# A nanobody against a DUF1904 family protein

The target, a DUF1904 family protein from Odoribacteraceae, or possibly one domain of it: MPFFKFHFVEASRMAGVSRRMADRLQETIGCPREHIVFELIHSSVVEDVTIKSGNDWPYVEVDYFERPPEVQHEVAKVIYECLMAAGYQNSDVYFRYLTPENYYENGACLK

The starting binder, a nanobody of 115 residues: QVQLVESGGGLVQAGGSLRLSCAASGFRFDPERMAWYRQAPGKEREWVAAIIAVTGSTKYADSVKGRFTISRDNAKNTVYLQMNSLKPEDTAVYYCYVFVYRQYWGQGTQVTVSA

Computed backbone of the complex, before any changes:
Amino acid sequence: MPFFKFHFVEASRMAGVSRRMADRLQETIGCPREHIVFELIHSSVVEDVTIKSGNDWPYVEVDYFERPPEVQHEVAKVIYECLMAAGYQNSDVYFRYLTPENYYENGACLK
Amino acid sequence: QVQLVESGGGLVQAGGSLRLSCAASGFRFDPERMAWYRQAPGKEREWVAAIIAVTGSTKYADSVKGRFTISRDNAKNTVYLQMNSLKPEDTAVYYCYVFVYRQYWGQGTQVTVSA
């Protein structure tokens, strides 16, 4: 089950590319379609004494169970290309790995 | 215990065919992605082909497109690699791969293609 957390992405722009991104991510990752959910994270940036919301450089946290490098490269490529289609010329994507020993669904360990 | 057992490797002349099989057992959950990888002596392991269980979609590395076919027998929980028009550069140990919350690898089966 992958978790996609998008920072500094406008909801309307994300909605416009979400179907294409989900289709491509399912084909790359191979999980059930209902497992592909895009969470939008809204936050403020403090720079010196100025509070800002959003910028033109989104970043994406991907928490998922580790796949081979070629799959991970393609996931990163799909996210980048879809964000480009949404009007974001720059973006960062990084990965954190879940393990079945550390994952609980309805109180039950996946292990 | 999860087990992946490959079979079907061997020695074949260039232009020939082989069919690899991978019998998968012991999984608590249904596999999501099944694939074949290969490793030639002195080289890194490389991806060859994959099948996505929920959609039935298949994908191939450029070097094998049109020559190799990955397929699955859901009833026997077995994945296959039909290798046609074999070339000496296809010589490698072929590994079965299954993903379901963790990566699982088979022990490998040797394919040798002679000129």
């Amino acid at each position: 089950m992958p978790f996609f957390k998008f920072h500094f992405v406008e909801a309307s722009r994300m909605a416009g590319v979400s179907r294409r991104m989900a289709d491509r991510l399912q084909e790359t990752i191979g999980c059930p379609r209902e497992h592909i959910v895009f969470e939008l994270i809204h936050s403020s940036v403090v720079e010196d004494v100025t509070i800002k919301s959003g910028n033109d450089w989104p970043y994406v946290e991907v928490d998922y169970f580790e796949r081979p490098p070629e799959v991970q490269h393609e996931v990163a490529k799909v996210i980048y290309e879809c964000l480009m289609a949404a009007g974001y010329q720059n973006s960062d994507v990084y990965f954190r790995y879940l393990t079945p020993e550390n994952y609980y669904e309805n109180g039950a360990c996946l292990k | 215990q999860v087990q992946l057992v490959e079979s079907g490797g061997g020695l074949v002349q260039a232009g020939g065919s082989l069919r690899l099989s991978c019998a998968a057992s012991g999984f608590r959950f249904d596999p999501e992605r099944m694939a074949w990888y290969r490793q030639a002596p002195g080289k890194e392991r490389e991806w060859v082909a994959a099948i996505i269980a929920v959609t039935g979609s298949t994908k191939y590395a450029d070097s094998v497109k049109g020559r190799f076919t990955i397929s699955r027998d859901n009833a026997k929980n077995t994945v296959y690699l039909q290798m046609n028009s074999l070339k000496p550069e296809d010589t490698a140990v072929y590994y079965c791969y299954v993903f379901v919350y963790r990566q699982y690898w088979g022990q490998g089966t040797q394919v040798t293609v002679s000129a």

The site includes the target's Q26 to P32, running from helix into loop; F65 to V71, from loop into helix; a loop bearing P100 and E101; and the tail, C109 to K111. Numbering is sequential along each chain, with no antibody scheme. Every complex here is modeled, and every outcome is a prediction rather than a measurement. Each step mutates the template, the best binder so far.

## CDR1 and its neighbors

How would you describe the predicted impact on binding of R to T at position 28, in CDR1, with Y to F at position 101, in CDR3? Strongly negative, most likely. In the template, R28 hydrogen-bonds to the backbone of the target's tail, while Y101 rests on the target's F65 and L110. The variant cannot be placed reliably. Either the shorter reach or the missing tyrosine hydroxyl could matter.

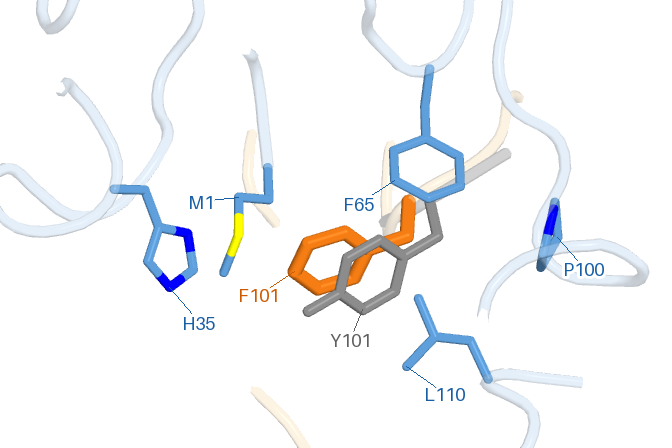
Y to F at position 101, overlaid on the template's pose near the target's F65, P100 and L110, with the old side chain gray, the new orange and target residues blue. These views use one predicted model apiece and draw its polar contacts as dashes; a bond that most other predictions lack is treated as absent in the text.

Should we consider R to Y at position 33, in CDR1, with V to P at position 54, in CDR2, a downgrade? No, a predicted upgrade. R33 lies against the target's V71, whereas tyrosine only grazes T28, I29 and V71. Proline turns valine's glancing contact into packing on the target's G30, and the binder's I52 and T55 settle against the target's E27. A stiffer CDR2 may help, though neither mutation is tested alone. Both enter the template.

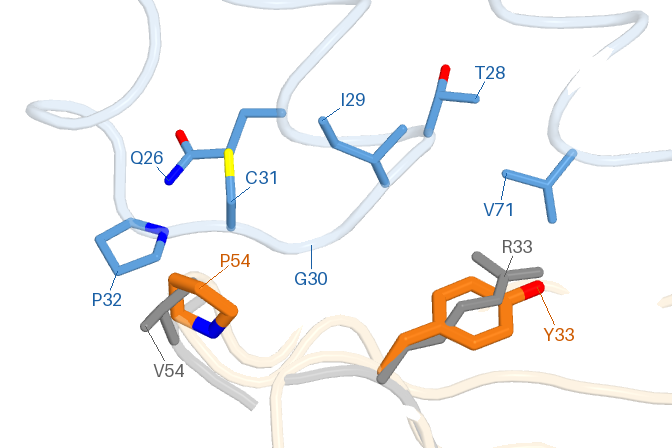
R to Y at position 33 and V to P at position 54, with the target's T28, I29, G30 and V71.

True or false: E to D at position 32 with Y to F at position 33, both in CDR1, weakens predicted binding. True, and greatly. The template's E32 packs on the target's C31 and P32 and forms a salt bridge with R67; Y33 makes only light contact. No dependable pose emerges. Aspartate may be too short for the bridge, but Y33 also loses its hydroxyl.

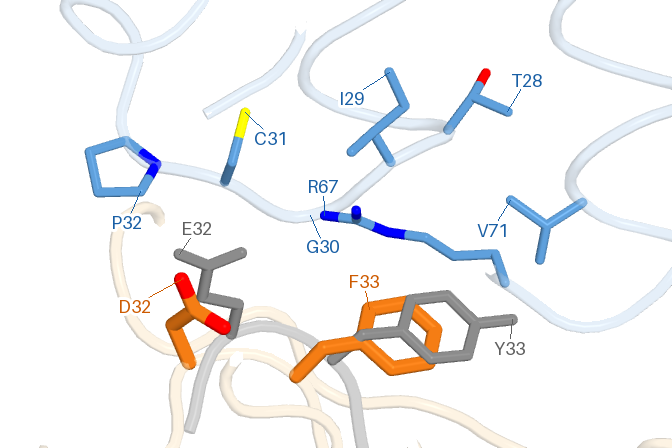
E to D at position 32 and Y to F at position 33, with the target's C31, P32, R67 and V71.

Does Y to E at position 33 with Y to W at position 101 compromise predicted binding? Yes, severely, leaving the pose uncertain. Glutamate would bring charge toward the target's nonpolar I29 and V71, and tryptophan may be too bulky for tyrosine's place against F65 and L110.

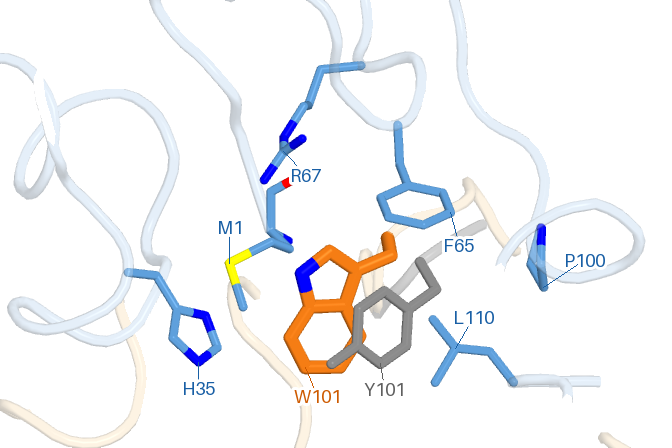
Y to W at position 101, overlaid on the template's pose near the target's F65, P100 and L110.

What impact would you expect from R to D at position 28 with Y to F at position 97, in CDR3? A very negative one, most likely. Aspartate cannot donate arginine's hydrogen bonds to the target's tail. Phenylalanine keeps the ring that meets the target's P68, so position 28 is the likelier suspect, but no trustworthy pose confirms this.

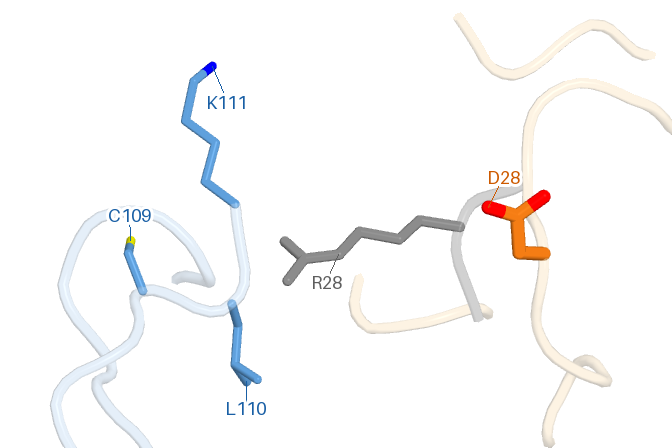
R to D at position 28, overlaid on the template's pose near the target's C109, L110 and K111.

## CDR3 at the R67 loop and CDR2 at the E27 helix

Is F to A at position 99, in CDR3, a downgrade from the template? No, the prediction is an upgrade. Phenylalanine packs on the target's F65 and R67, alanine on R67 alone. The binder's Y33 now also packs on that arginine, and the backbone of its V100 hydrogen-bonds to it, although its Q103 loses packing on R67 and P68. Removing the ring apparently makes room for a better fit around the arginine. A99 joins the template.

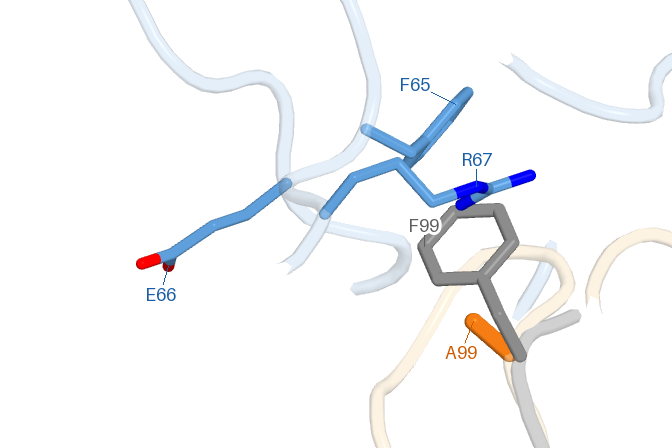
F to A at position 99, with the target's F65, E66 and R67.

True or false: T to V at position 55, in CDR2, makes a weaker predicted binder. True, much weaker. Threonine packs on the target's Q26 and E27 and hydrogen-bonds to E27, while the variant finds no convincing pose. Valine has nearly the same shape, which points to the hydroxyl as the important feature.

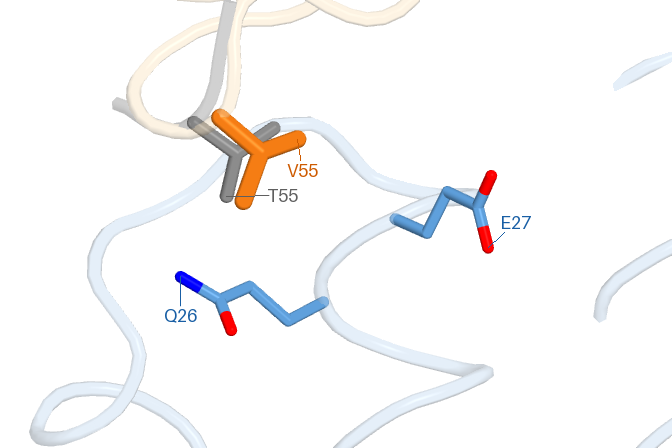
T to V at position 55, with the target's Q26 and E27.

Does F to Y at position 29, in CDR1, with Y to W at position 97 compromise modeled binding? Yes, badly. The original rings rest on the target's L110 and P68, respectively. Both grow, and either might crowd its partner; with the pose unresolved, this step cannot say which.

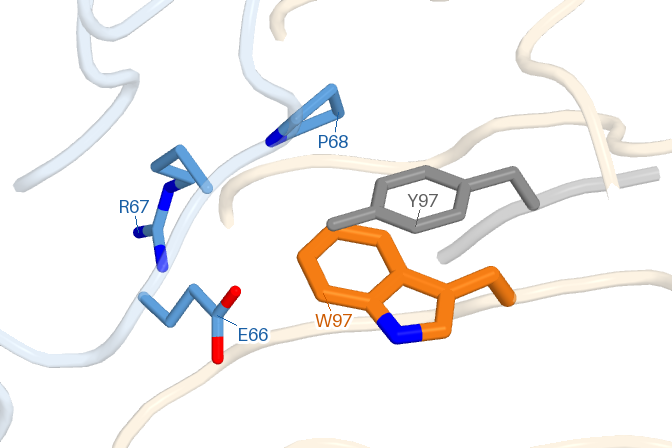
Y to W at position 97, with the target's E66, R67 and P68.

How would you describe the predicted impact of S to A at position 57, in CDR2? Negative, most likely. Serine hydrogen-bonds to the target's E27, which alanine merely brushes. That carboxylate seems to favor a hydroxyl here too.

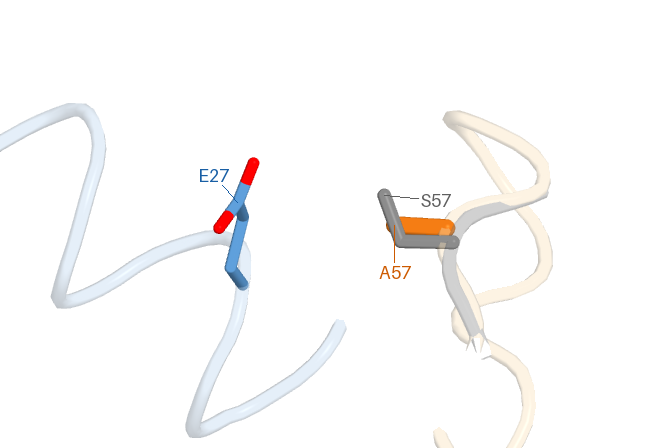
S to A at position 57, with the target's E27.

Should R to G at position 28 with I to V at position 52, in CDR2, count as a downgrade? Yes, a large predicted one. Glycine gives up arginine's hydrogen bonds to the target's L110 and K111 and makes no lasting contact. The shorter valine keeps the target's E27 but loses G30. Either loss could contribute.

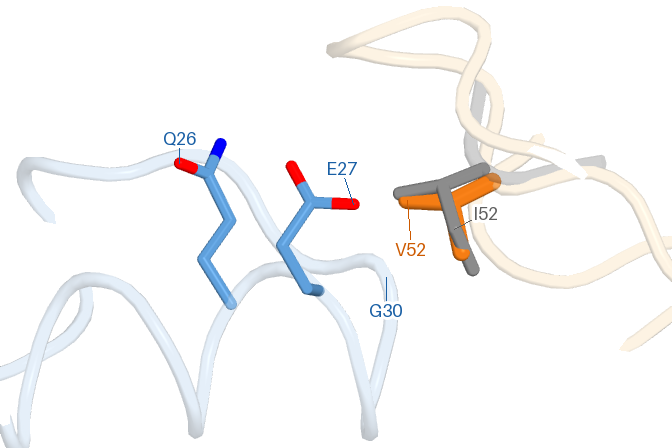
I to V at position 52, with the target's Q26, E27 and G30.

## The target's tail and the loops around it

True or false: F to Y at position 29 with V to N at position 100, in CDR3, weakens predicted binding. False, it strengthens it. Tyrosine keeps the packing on the target's L110 and adds a hydrogen bond to its backbone, while the binder's R28 loses its own bond there. N100 retains valine's backbone bond to the target's R67. The new hydroxyl is a plausible cause, though not isolated, and tryptophan at 97 now looks the likelier problem in the earlier pairing. Both mutations pass into the template.

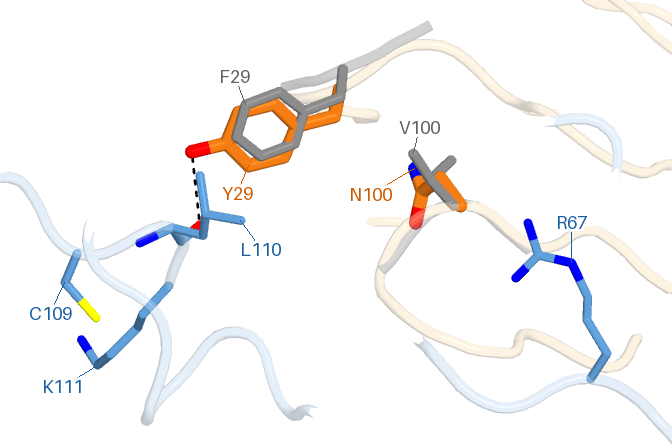
F to Y at position 29 and V to N at position 100, with the target's R67, L110 and K111.

Does R to E at position 28 with Y to F at position 29 compromise predicted binding? Yes, it does. The template's R28 bonds to the backbone of the target's K111, and Y29 to that of L110. Neither replacement can donate such a bond, and neither stays in steady contact with the target.

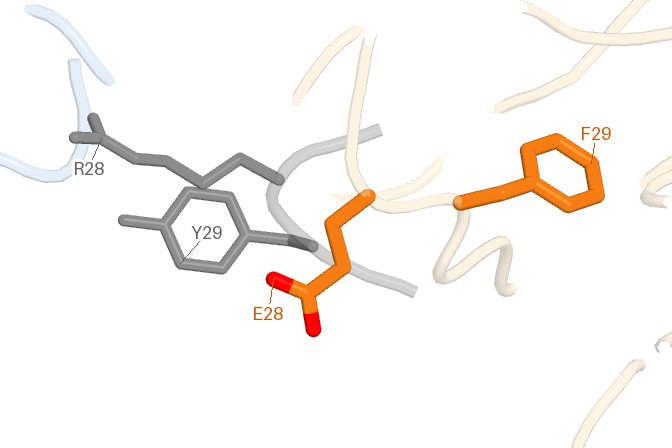
R to E at position 28 and Y to F at position 29, with the template overlaid on the new pose and no target residue near enough to draw.

What impact should we expect from Y to G at position 101? Sharply negative, most likely. Tyrosine packs among the target's F65, P100 and L110. Glycine removes the ring and probably loosens CDR3, and no credible pose remains.

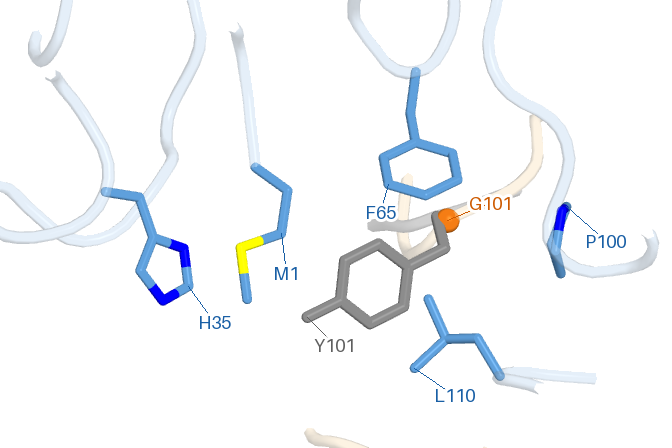
Y to G at position 101, with the target's F65, P100 and L110.

Is R to E at position 28 with I to Y at position 52 a downgrade? Yes, a steep one in the prediction. Glutamate again loses the target's K111. Tyrosine keeps isoleucine's packing on the target's E27 and G30, adding T28 and a hydrogen bond to E27's backbone, but the binder's T55 stops packing on Q26 and E27. The larger ring may displace its neighbor, so extra contacts need not help.

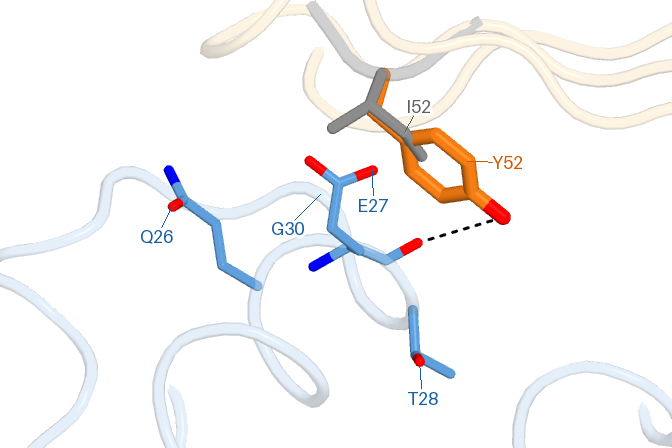
I to Y at position 52, with the target's Q26, E27, T28 and G30.

## The R67 region and the E101 loop

True or false: Y to W at position 33 with Y to V at position 97 weakens modeled binding. True, it becomes weaker. Tryptophan adds the target's P68 to tyrosine's contacts with R67 and V71, and the binder's Q103 gains backbone partners in the target's E66 and R67. Valine, however, scarcely reaches P68, and losing that ring may outweigh the gains.

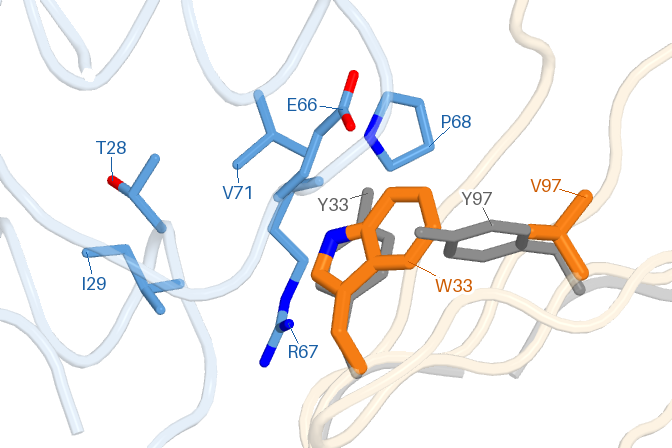
Y to W at position 33 and Y to V at position 97, with the target's R67, P68 and V71.

Does E to Q at position 32 compromise predicted binding? No, it roughly matches the template, which stays unchanged. Glutamine keeps the packing on the target's G30 and C31, adds P32, and replaces the salt bridge to R67 with a hydrogen bond. Reach and polarity seem to matter more than charge.

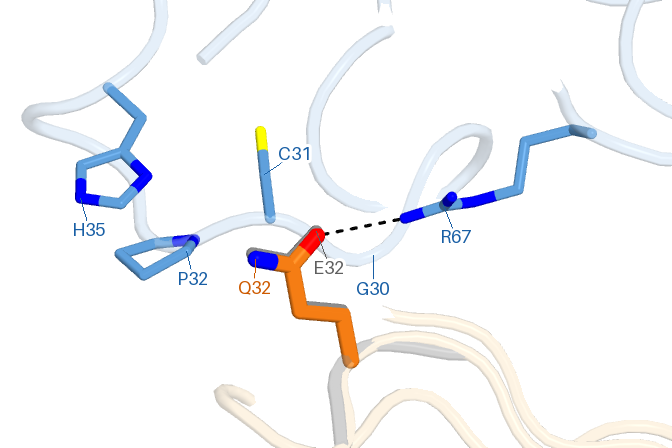
E to Q at position 32, with the target's G30, C31, P32 and R67.

How would you describe the predicted impact of T to V at position 55 with R to E at position 102, in CDR3? Negative, most likely. Valine loses threonine's hold on the target's Q26 and E27, and the binder's S57 loses its bond to E27. E102 still packs on the target's P100, but trades arginine's salt bridge with E101 for a like-charge approach and a new bridge to K111. The contacts do not clearly explain why this drop is milder than with valine alone.

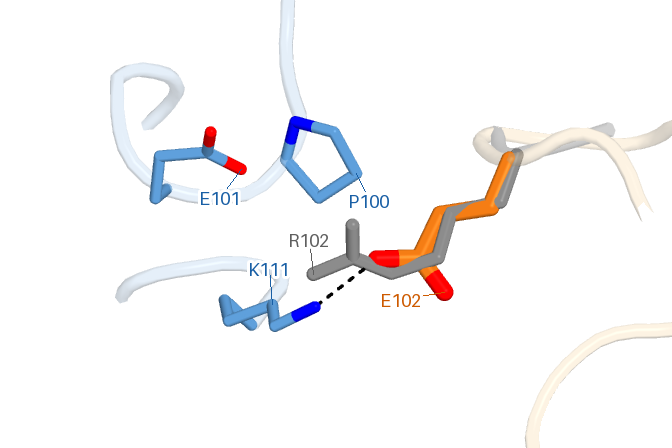
R to E at position 102, with the target's P100, E101 and K111.

Should we consider Y to E at position 33 with Y to L at position 101 a downgrade? Yes, a major predicted downgrade, with no reliable pose. Glutamate removes the ring lying on the target's R67 and V71, and leucine, though hydrophobic, lacks the flat face that meets F65, P100 and L110. The blame cannot be divided.

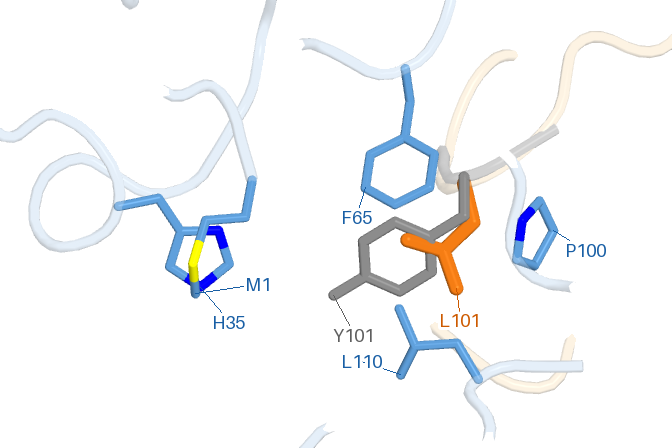
Y to L at position 101, overlaid on the template's pose near the target's F65, P100 and L110.

## The whole interface

The best design carries Y29, Y33, P54, A99 and N100. It is predicted to bind far better than the start, with a confidently modeled interface.

Its sequence: QVQLVESGGGLVQAGGSLRLSCAASGFRYDPEYMAWYRQAPGKEREWVAAIIAPTGSTKYADSVKGRFTISRDNAKNTVYLQMNSLKPEDTAVYYCYVANYRQYWGQGTQVTVSA

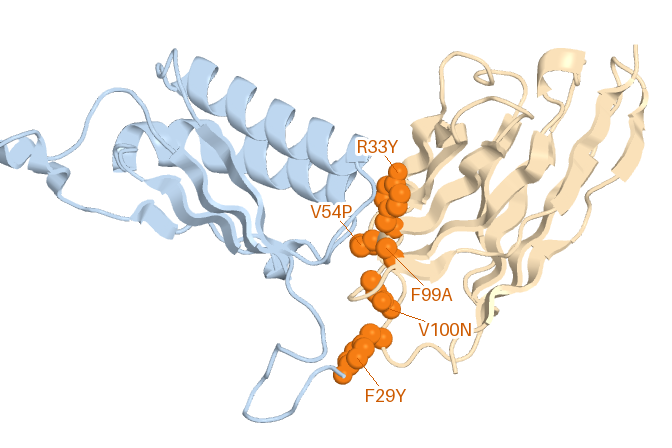
The final complex, target pale blue and binder pale orange, with side chains changed from the start as orange spheres.

What does this target want? At its E27, the predictions favor hydroxyls at binder positions 55 and 57, supported by I52, with P54 against the target's G30. Around its R67, they favor a long polar residue at 32, glutamate or glutamine, tyrosine at 33 and a small side chain at 99, beside the backbone bond from position 100.

At the target's tail, they favor hydrogen-bond donors, R28 and Y29, with the binder's Y101 packed among the target's F65, P100 and L110. The binder's Y97 covers the target's P68, and its R102 pairs with E101. Framework residues Y37 and W47 meet the target's E70 but remain untested.

The predictions disfavor removing the hydroxyls at 55 and 57, restoring the ring at 99, or stripping the ring from 101. Replacing R28, I52 or Y97, or putting glutamate at 33 or 102, also accompanies poorer predictions, though always alongside another mutation, so those cautions are less certain.